Student: The target is a MarR family winged helix-turn-helix transcriptional regulator from Ezakiella, possibly just one domain: MNEEITKTVVSMHHMIAHIDSKIEVIAKRFGVTLSQYFVLEALHNNGELAVNELQEEILDSNAAISLVIKNLEKHKLISRRLDDEDRRKNLLSLTDFGRDVIERAYPKVLEMYEEELQVYSPEEIQTLKKLIAKYERA

The starting binder is a nanobody, numbered sequentially rather than by an antibody scheme: QVQLVESGGGLVQPRGSLRLSCAASGFTVDDYPNSWYRQAPGKEREMVSTILPLTDDTNYSDSVKGRFTISRDNAKNTVYLHMNSLKPEDTAVYYCNADYGNEDPWGQGTQVTVSS

A model of the two together, with the target as the first chain:
Amino acid sequence: MNEEITKTVVSMHHMIAHIDSKIEVIAKRFGVTLSQYFVLEALHNNGELAVNELQEEILDSNAAISLVIKNLEKHKLISRRLDDEDRRKNLLSLTDFGRDVIERAYPKVLEMYEEELQVYSPEEIQTLKKLIAKYERA
Amino acid sequence: QVQLVESGGGLVQPRGSLRLSCAASGFTVDDYPNSWYRQAPGKEREMVSTILPLTDDTNYSDSVKGRFTISRDNAKNTVYLHMNSLKPEDTAVYYCNADYGNEDPWGQGTQVTVSS
């Protein structure tokens, strides 16, 4: 029983690492790292975010977020402004250049997700979704 | 071992042209974003242009758009900035930079002076 739980967790790690490696390959074709891609994706999907909100949204829990943001700003893929109401808040958004990049990369990543998960039936995807949601609610 | 060397600066008349070079060693320019920046006396360093690897997508600041062109020669491992229709306000030290891993390499800069 404990061996079954351990094997399951290890398998989930391998699955996610495999998917992330494919995202990284796609991101590289658009001139960005995996961590940079996740920042662009988060801003694409959520619009303007404060830095702490961005940290909560990104899928790369191991990212050194400040370095990733610095490099994206340096190459003008994102921009920063101070919040008018709270001048200690830094708000991040896509530039037109950053938007062009993520709008071309994001559909390819979505297509890859569909290809990777073709091994599951629609019913199995719904079951997986329920099991993951059960964990997230605990 | 990672190094960027700018060259090609000089004194030029208004409406003149220059080509700046950024020669890289220790890494391949087509693997990373590369940018040109400039810094005029008493001003902050500002982005001029960026070129992305592989796609060759380019971006320009509004002040130089239509006058400057960034390009890359992979055989020479060099990034160029072609500057046309130069104005006195383009006078600055020009730096190139690459997003190389955890390092943030900059060159020593090359002076461009446009006479007024």
């Amino acid at each position: 029983m404990n061996e079954e739980i351990t094997k399951t967790v290890v398998s989930m790690h391998h699955m996610i690492a495999h998917i992330d490696s494919k995202i990284e390959v796609i991101a590289k074709r658009f001139g960005v790292t995996l961590s940079q891609y996740f920042v662009l994706e988060a801003l694409h999907n959520n619009g303007e975010l404060a830095v702490n909100e961005l940290q909560e949204e990104i899928l790369d829990s191991n990212a050194a977020i400040s370095l990733v943001i610095k490099n994206l700003e340096k190459h003008k893929l994102i921009s920063r402004r101070l919040d008018d109401e709270d001048r200690r808040k830094n708000l991040l958004s896509l530039t037109d250049f950053g938007r062009d990049v993520i709008e071309r990369a994001y559909p390819k990543v979505l297509e890859m997700y569909e290809e990777e998960l073709q091994v599951y039936s629609p019913e199995e995807i719904q079951t997986l979704k329920k099991l993951i949601a059960k964990y997230e609610r605990a | 071992q990672v190094q960027l060397v700018e060259s090609g600066g000089g004194l030029v008349q208004p409406r003149g042209s220059l080509r700046l070079s950024c020669a890289a060693s220790g890494f391949t320019v087509d693997d990373y974003p590369n940018s040109w920046y400039r810094q005029a006396p008493g001003k902050e360093r500002e982005m001029v242009s960026t070129i992305l690897p592989l796609t060759d997508d380019t971006n320009y600041s509004d002040s130089v758009k239509g006058r400057f062109t960034i390009s890359r020669d992979n055989a020479k491992n060099t990034v160029y900035l072609h500057m046309n229709s130069l104005k006195p306000e383009d006078t600055a030290v020009y730096y190139c930079n690459a997003d190389y891993g955890n390092e943030d390499p900059w060159g020593q800069g090359t002076q461009v002076t446009v006479s007024s």

Where do they meet?

Tutor: At a largely helical, positively charged site, including the target's K28 to V32, K70 to L77, F97 and R104. Every structure and outcome here is a computed prediction, with no assay behind it.

Student: What does N97S/A98G do in CDR3?

Tutor: Binder N97 hydrogen-bonds to target K74, which A98 only grazes. The modelled interaction gets stronger, making this the running best. S97 keeps the bond and G98 adds one through its backbone, perhaps helped by glycine's flexibility, although binder D99 loses its bond to target N71.

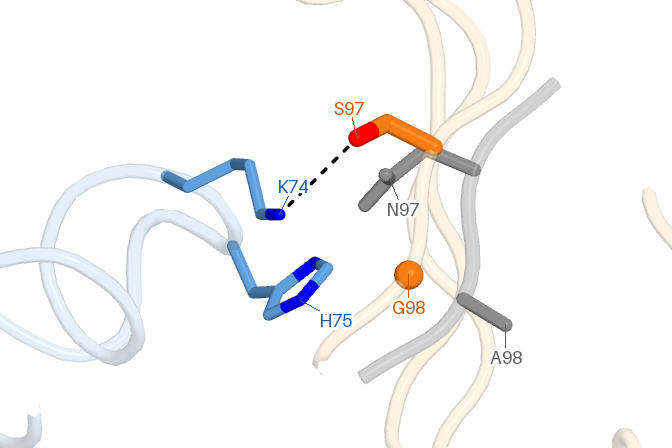
N97S/A98G beside target K74 and H75, with old side chains gray, new ones orange and target residues blue. The close-ups each come from a single predicted structure, whose polar contacts are dashed; the text follows the consensus of the predictions, so the two can differ.

Student: And L54G/D57A in CDR2?

Tutor: L54 rests against target K28, and D57 forms a salt bridge with target R104. This variant weakens the modelled interaction and is dropped. Both small replacements make only glancing contact, so either loss could matter.

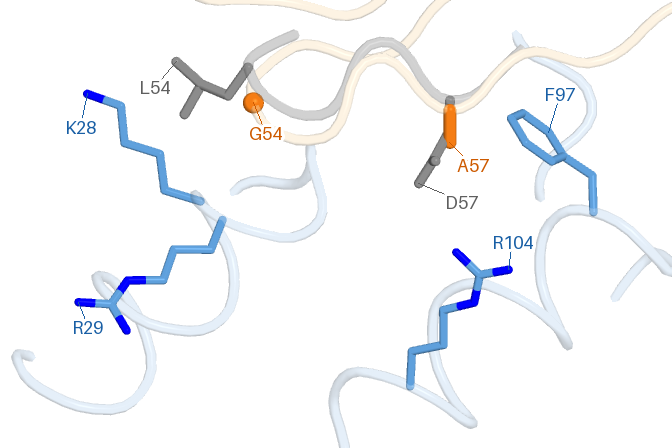
L54G/D57A near target K28, R29, F97 and R104.

Student: What about Y32F/P33Q/N34M/D56G?

Tutor: P33 lies against target H75, N34 brushes it, and the others lack steady contacts. Predicted binding strengthens, and all four carry forward. Q33 hydrogen-bonds to the target's Q36, H75 and G31 backbone. That plausibly explains the gain, though no mutation is isolated.

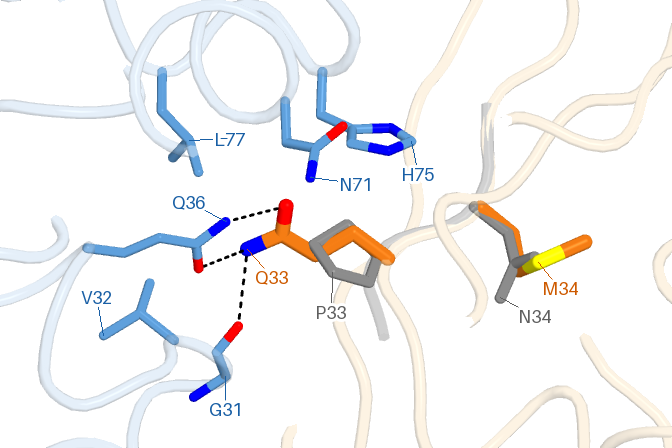
P33Q/N34M with target residues including G31, Q36 and H75.

Student: How does L52M/D104S fare?

Tutor: L52 leans on target F97, while D104 pairs with target K70 and K74. The modelled interaction gets much weaker, with no reliable placement for the binder. Losing leucine's shape or aspartate's charge could be responsible.

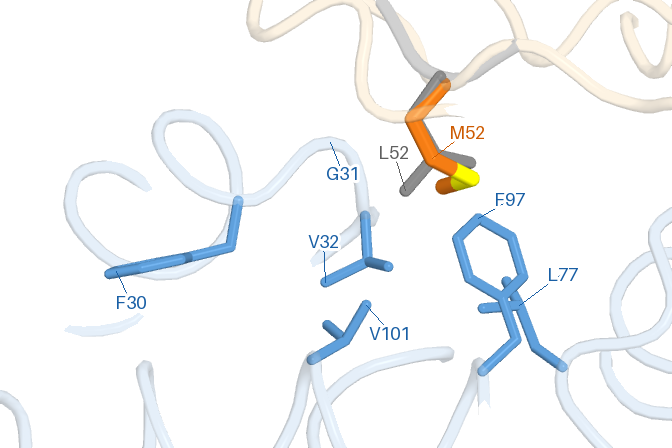
L52M laid onto the earlier pose, near target L77 and F97.

Student: Next is Q33S/S97Q.

Tutor: Q33 holds its hydrogen-bond network, and S97 bonds to target K74. Predicted binding falls sharply, and the pose becomes uncertain. Serine may be too short at 33, or glutamine too long at 97.

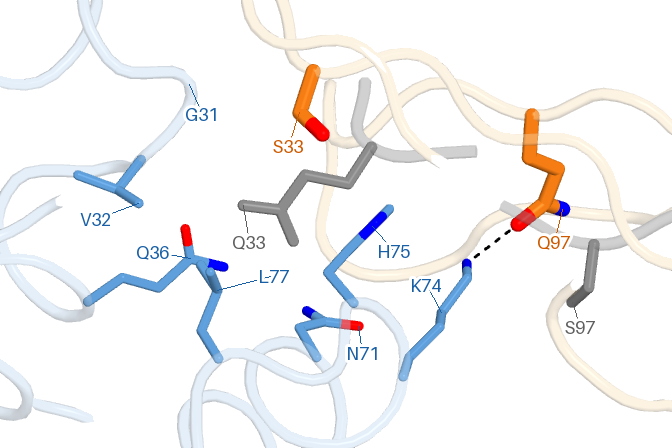
Q33S/S97Q near target G31, Q36, K74 and H75.

Student: What happens with S35M/S97D?

Tutor: These serines hydrogen-bond to target H75 and K74, respectively. A far weaker modelled interaction results, without a trustworthy pose. Aspartate might suit a lysine, but methionine is bulkier than serine and lacks its hydroxyl.

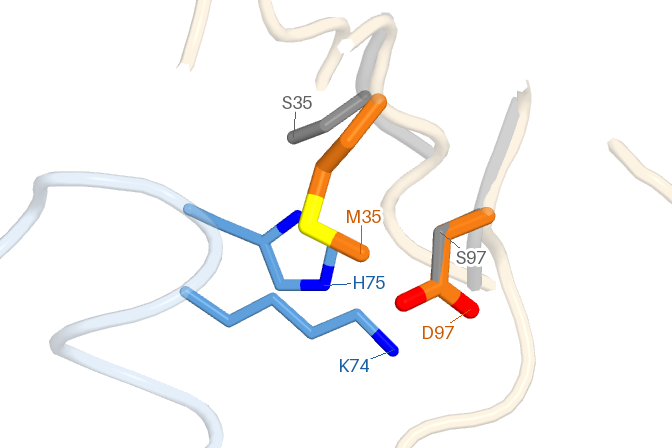
S35M/S97D laid onto the earlier pose, beside target K74 and H75.

Student: And T58V/D104N?

Tutor: T58 skims target F97, and D104 has its two lysine partners. Predicted binding is much weaker, and no dependable pose emerges. Both swaps roughly preserve shape, suggesting that the lost charge or hydroxyl matters.

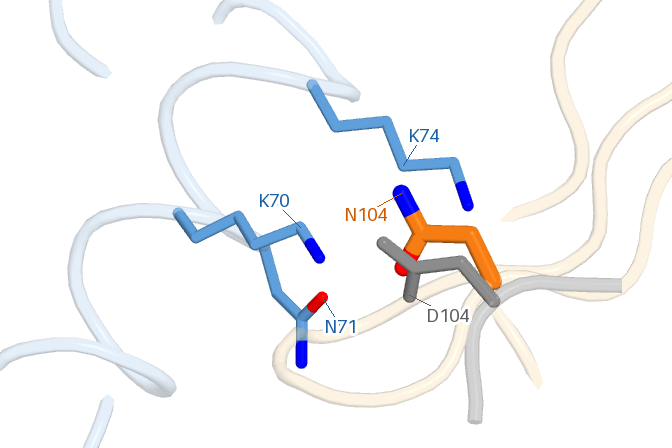
D104N laid onto the earlier pose, near target K70, N71 and K74.

Student: What does L52F/L54Q give?

Tutor: The leucines sit against target F97 and K28, respectively. The modelled interaction weakens greatly, leaving the placement unresolved. An aromatic ring may crowd position 52, though L54Q could contribute.

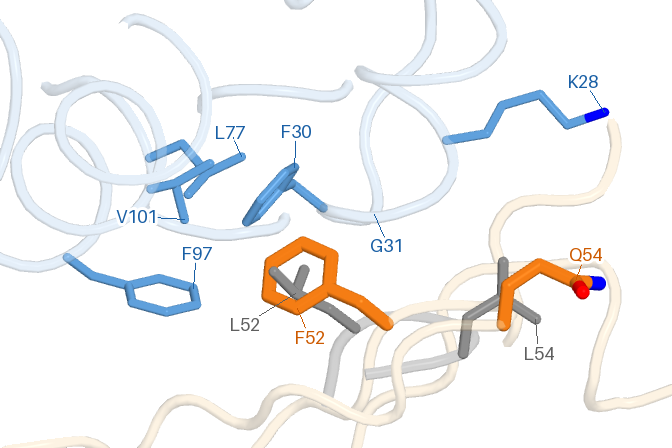
L52F/L54Q near target K28, L77 and F97.

Student: How about L54G/G101D?

Tutor: L54 touches target K28, while G101 has no regular partner. The modelled interaction gets stronger, and this becomes the running best. Neither new residue makes steady contact. Binder N102 gains target L67 and binder T55 loses target F30, which hardly explains the result. L54 looks dispensable, casting suspicion on D57A earlier.

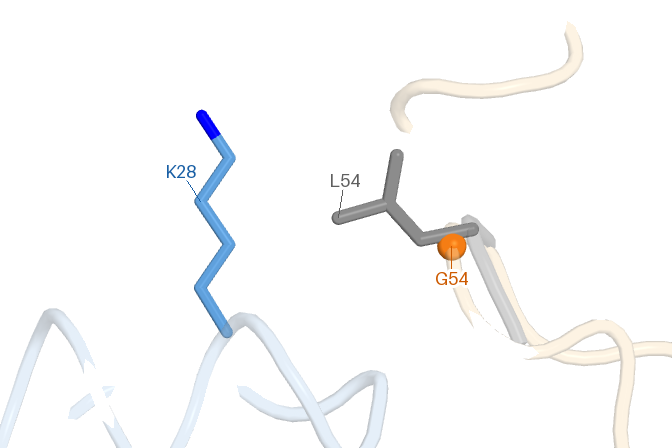
L54G beside target K28.

Student: And T50G/N59D?

Tutor: Both residues touch target F97, and T50 also meets target H75. Predicted binding drops steeply, with the pose in doubt. Glycine may leave a cavity, and a charge may sit poorly against phenylalanine.

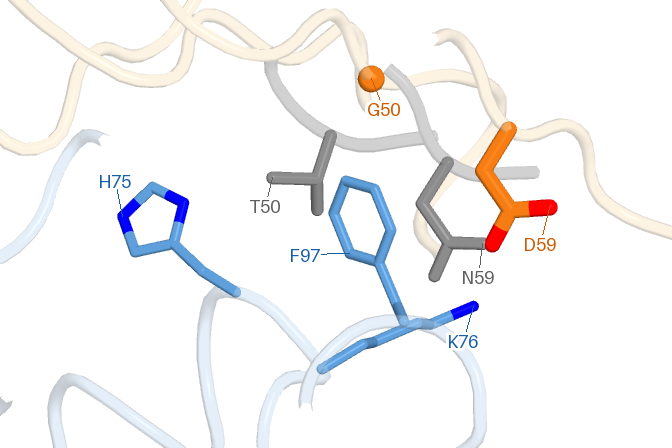
T50G/N59D near target H75, K76 and F97.

Student: What comes of N59F/G98N?

Tutor: N59 contacts target F97, and G98's backbone bonds to target K74. The modelled interaction is far weaker, with no convincing arrangement. Either larger residue might not fit.

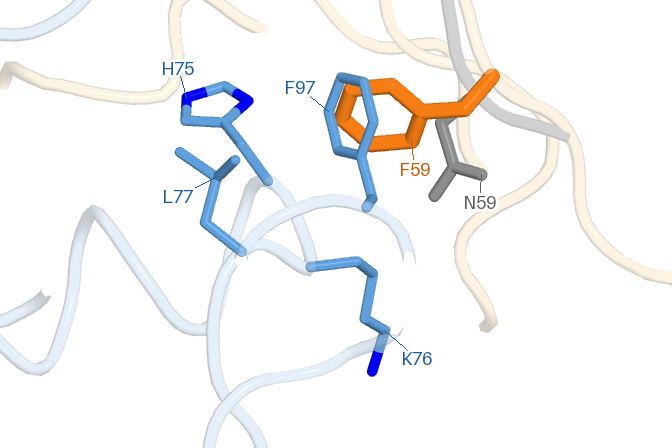
N59F laid onto the earlier pose, near target K76 and F97.

Student: Then Q33Y/G98S?

Tutor: Q33 bridges target G31 and Q36, while G98 binds target K74. There is a large loss in predicted strength, and no secure pose. Tyrosine probably cannot reproduce glutamine's bonds, and position 98 may need glycine.

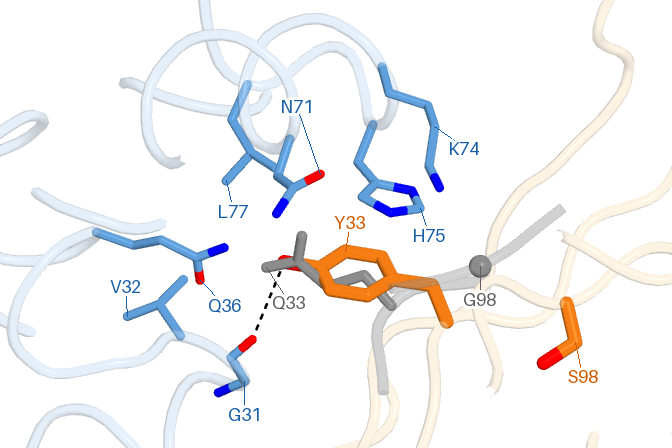
Q33Y/G98S near target G31, Q36, K74 and H75.

Student: What about V29F/T55I?

Tutor: Binder V29 has no steady contact, and T55 only brushes target R29 and F30. The modelled interaction strengthens, so both carry forward. I55 nestles against those two residues, probably helped by its larger nonpolar surface, and bonds backbone to backbone with R29. Binder F29 stays out of contact.

Elsewhere, binder D31 pairs with target K28, and binder Y100 engages target K70 and N71, while binder N102 and D104 lose their contacts. Neither mutation can take sole credit.

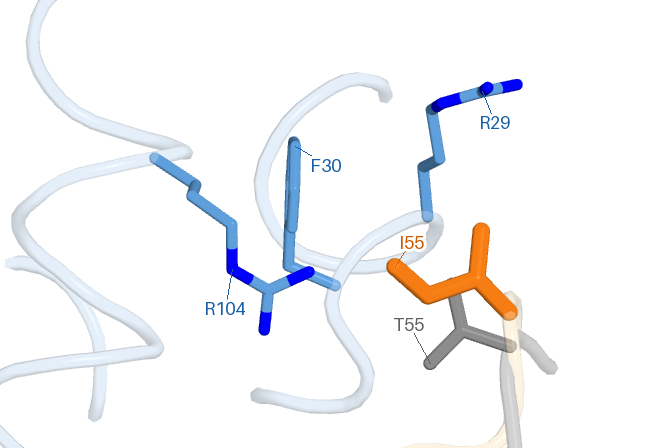
T55I beside target R29, F30 and R104.

Student: And M34H/I55E?

Tutor: M34 grazes target H75, and I55 covers target R29 and F30. Predicted binding gets weaker. H34 still only grazes, while E55 keeps the backbone bond and gains a salt bridge with R29. However, the nonpolar packing goes, as do binder Y100's contacts, and the new charge pair apparently cannot compensate.

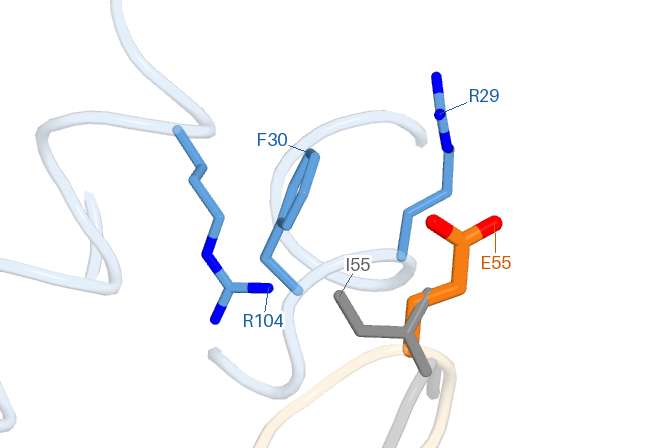
I55E beside target R29, F30 and R104.

Student: How does N59M/D104Y do?

Tutor: N59 lies against target F97, while D104 now has no steady partner. The modelled interaction weakens severely, and the placement is unreliable. Methionine may fit poorly at 59, and contacts would not explain any cost at 104.

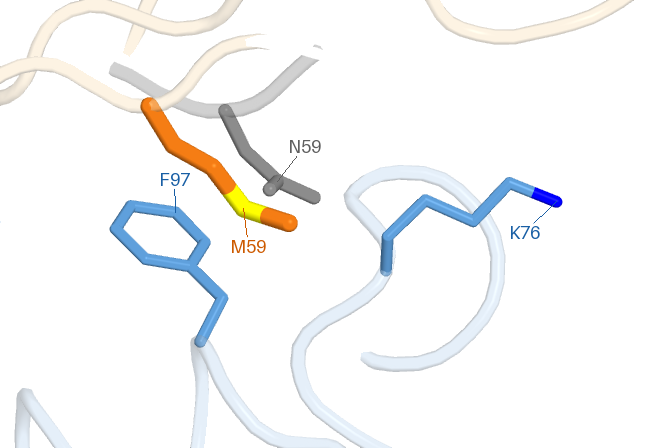
N59M near target K76 and F97.

Student: What of T50I/L52I/P53G/S97R?

Tutor: On the target, T50 touches H75 and F97, L52 touches L77 and F97, P53 meets G31, and S97 bonds to K74. Predicted binding is far weaker, with no settled pose. Arginine might repel K74, or the reshaped CDR2 might fit badly.

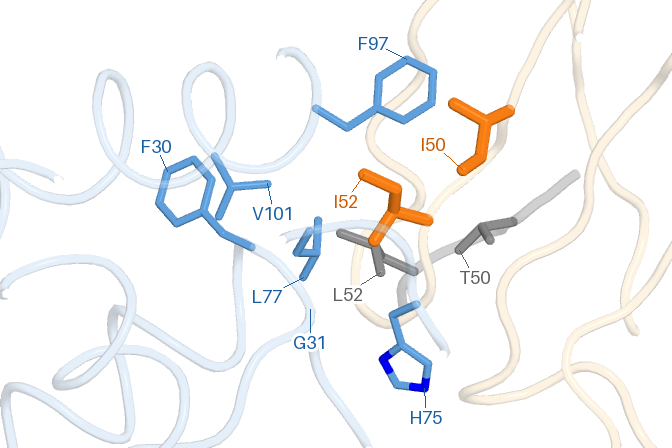
T50I/L52I near target H75, L77 and F97.

Student: And Q33L/I55T/D57S/G98A?

Tutor: These positions hold the target's Q36, R29, R104 and K74, respectively. The modelled interaction gets much weaker, and the pose is unclear. Leucine cannot make glutamine's side-chain bonds and serine lacks the charge, but blame cannot be apportioned.

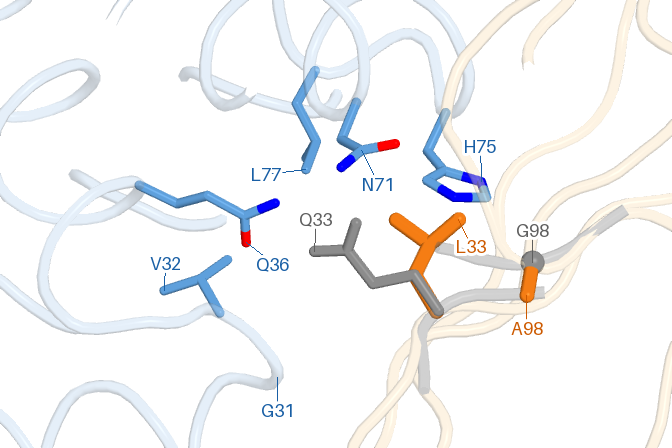
Q33L/G98A laid onto the earlier pose, near target G31, Q36 and H75.

Student: What does T50I/Y100T do?

Tutor: T50 contacts target H75 and F97, and Y100 lies along target K70 and N71. Predicted binding weakens greatly. I50 trades F97 for target K76, T100 keeps only the backbone bond to N71, and binder L52 loses target L77. Binder Y37 and D99 gain contacts with target K74, but the lost packing probably outweighs them.

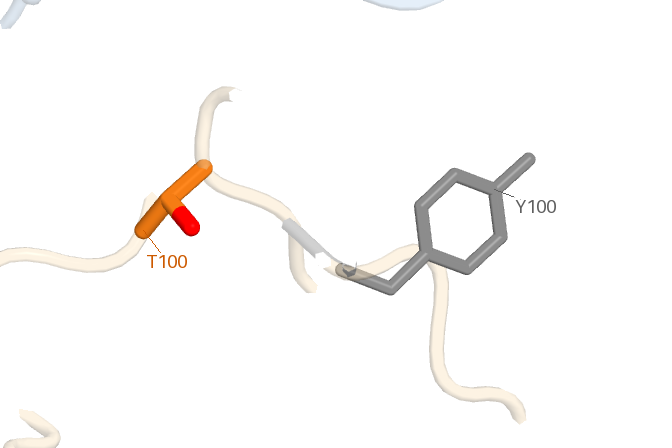
Y100T, with the old binder laid onto the new pose and no target residue close enough to draw.

Student: Which design is best overall?

Tutor: The one combining N97S/A98G, Y32F/P33Q/N34M/D56G, L54G/G101D and V29F/T55I. Its modelled interaction is far stronger than the start's, with a confidently predicted interface: QVQLVESGGGLVQPRGSLRLSCAASGFTFDDFQMSWYRQAPGKEREMVSTILPGIGDTNYSDSVKGRFTISRDNAKNTVYLHMNSLKPEDTAVYYCSGDYDNEDPWGQGTQVTVSS

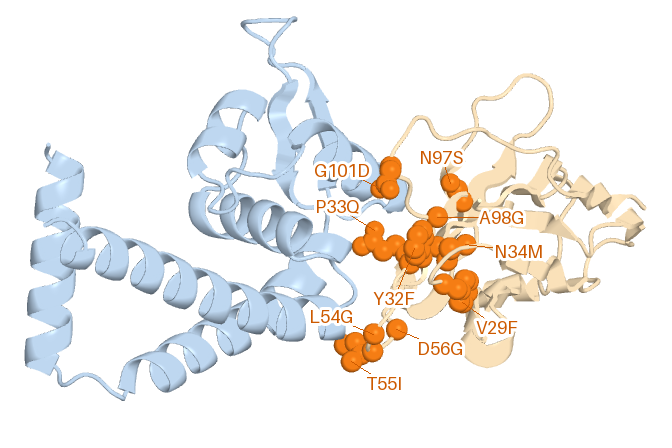
The final complex, with the target pale blue, the binder pale orange and side chains differing from the start as orange spheres.

Student: So what does this target want?

Tutor: Around target K74 and H75, the predictions favor small hydrogen-bonding binder residues, S35, S97 and G98, supported by Y37 and D99, with Q33 reaching to target G31 and Q36. Target F97 suits the modestly sized T50, L52 and N59. Nonpolar I55 suits target R29 and F30, and aromatic Y100 suits target K70 and N71. Acidic D31 and D57 answer target K28 and R104.

The predictions disfavor extra bulk at 35, 52, 59 and 98, and trading the packing at 55 for charge. Replacing Q33 or D104 also fares badly, although D104 ends without a steady contact. Since mutations always come in groups, each single-position preference remains an inference.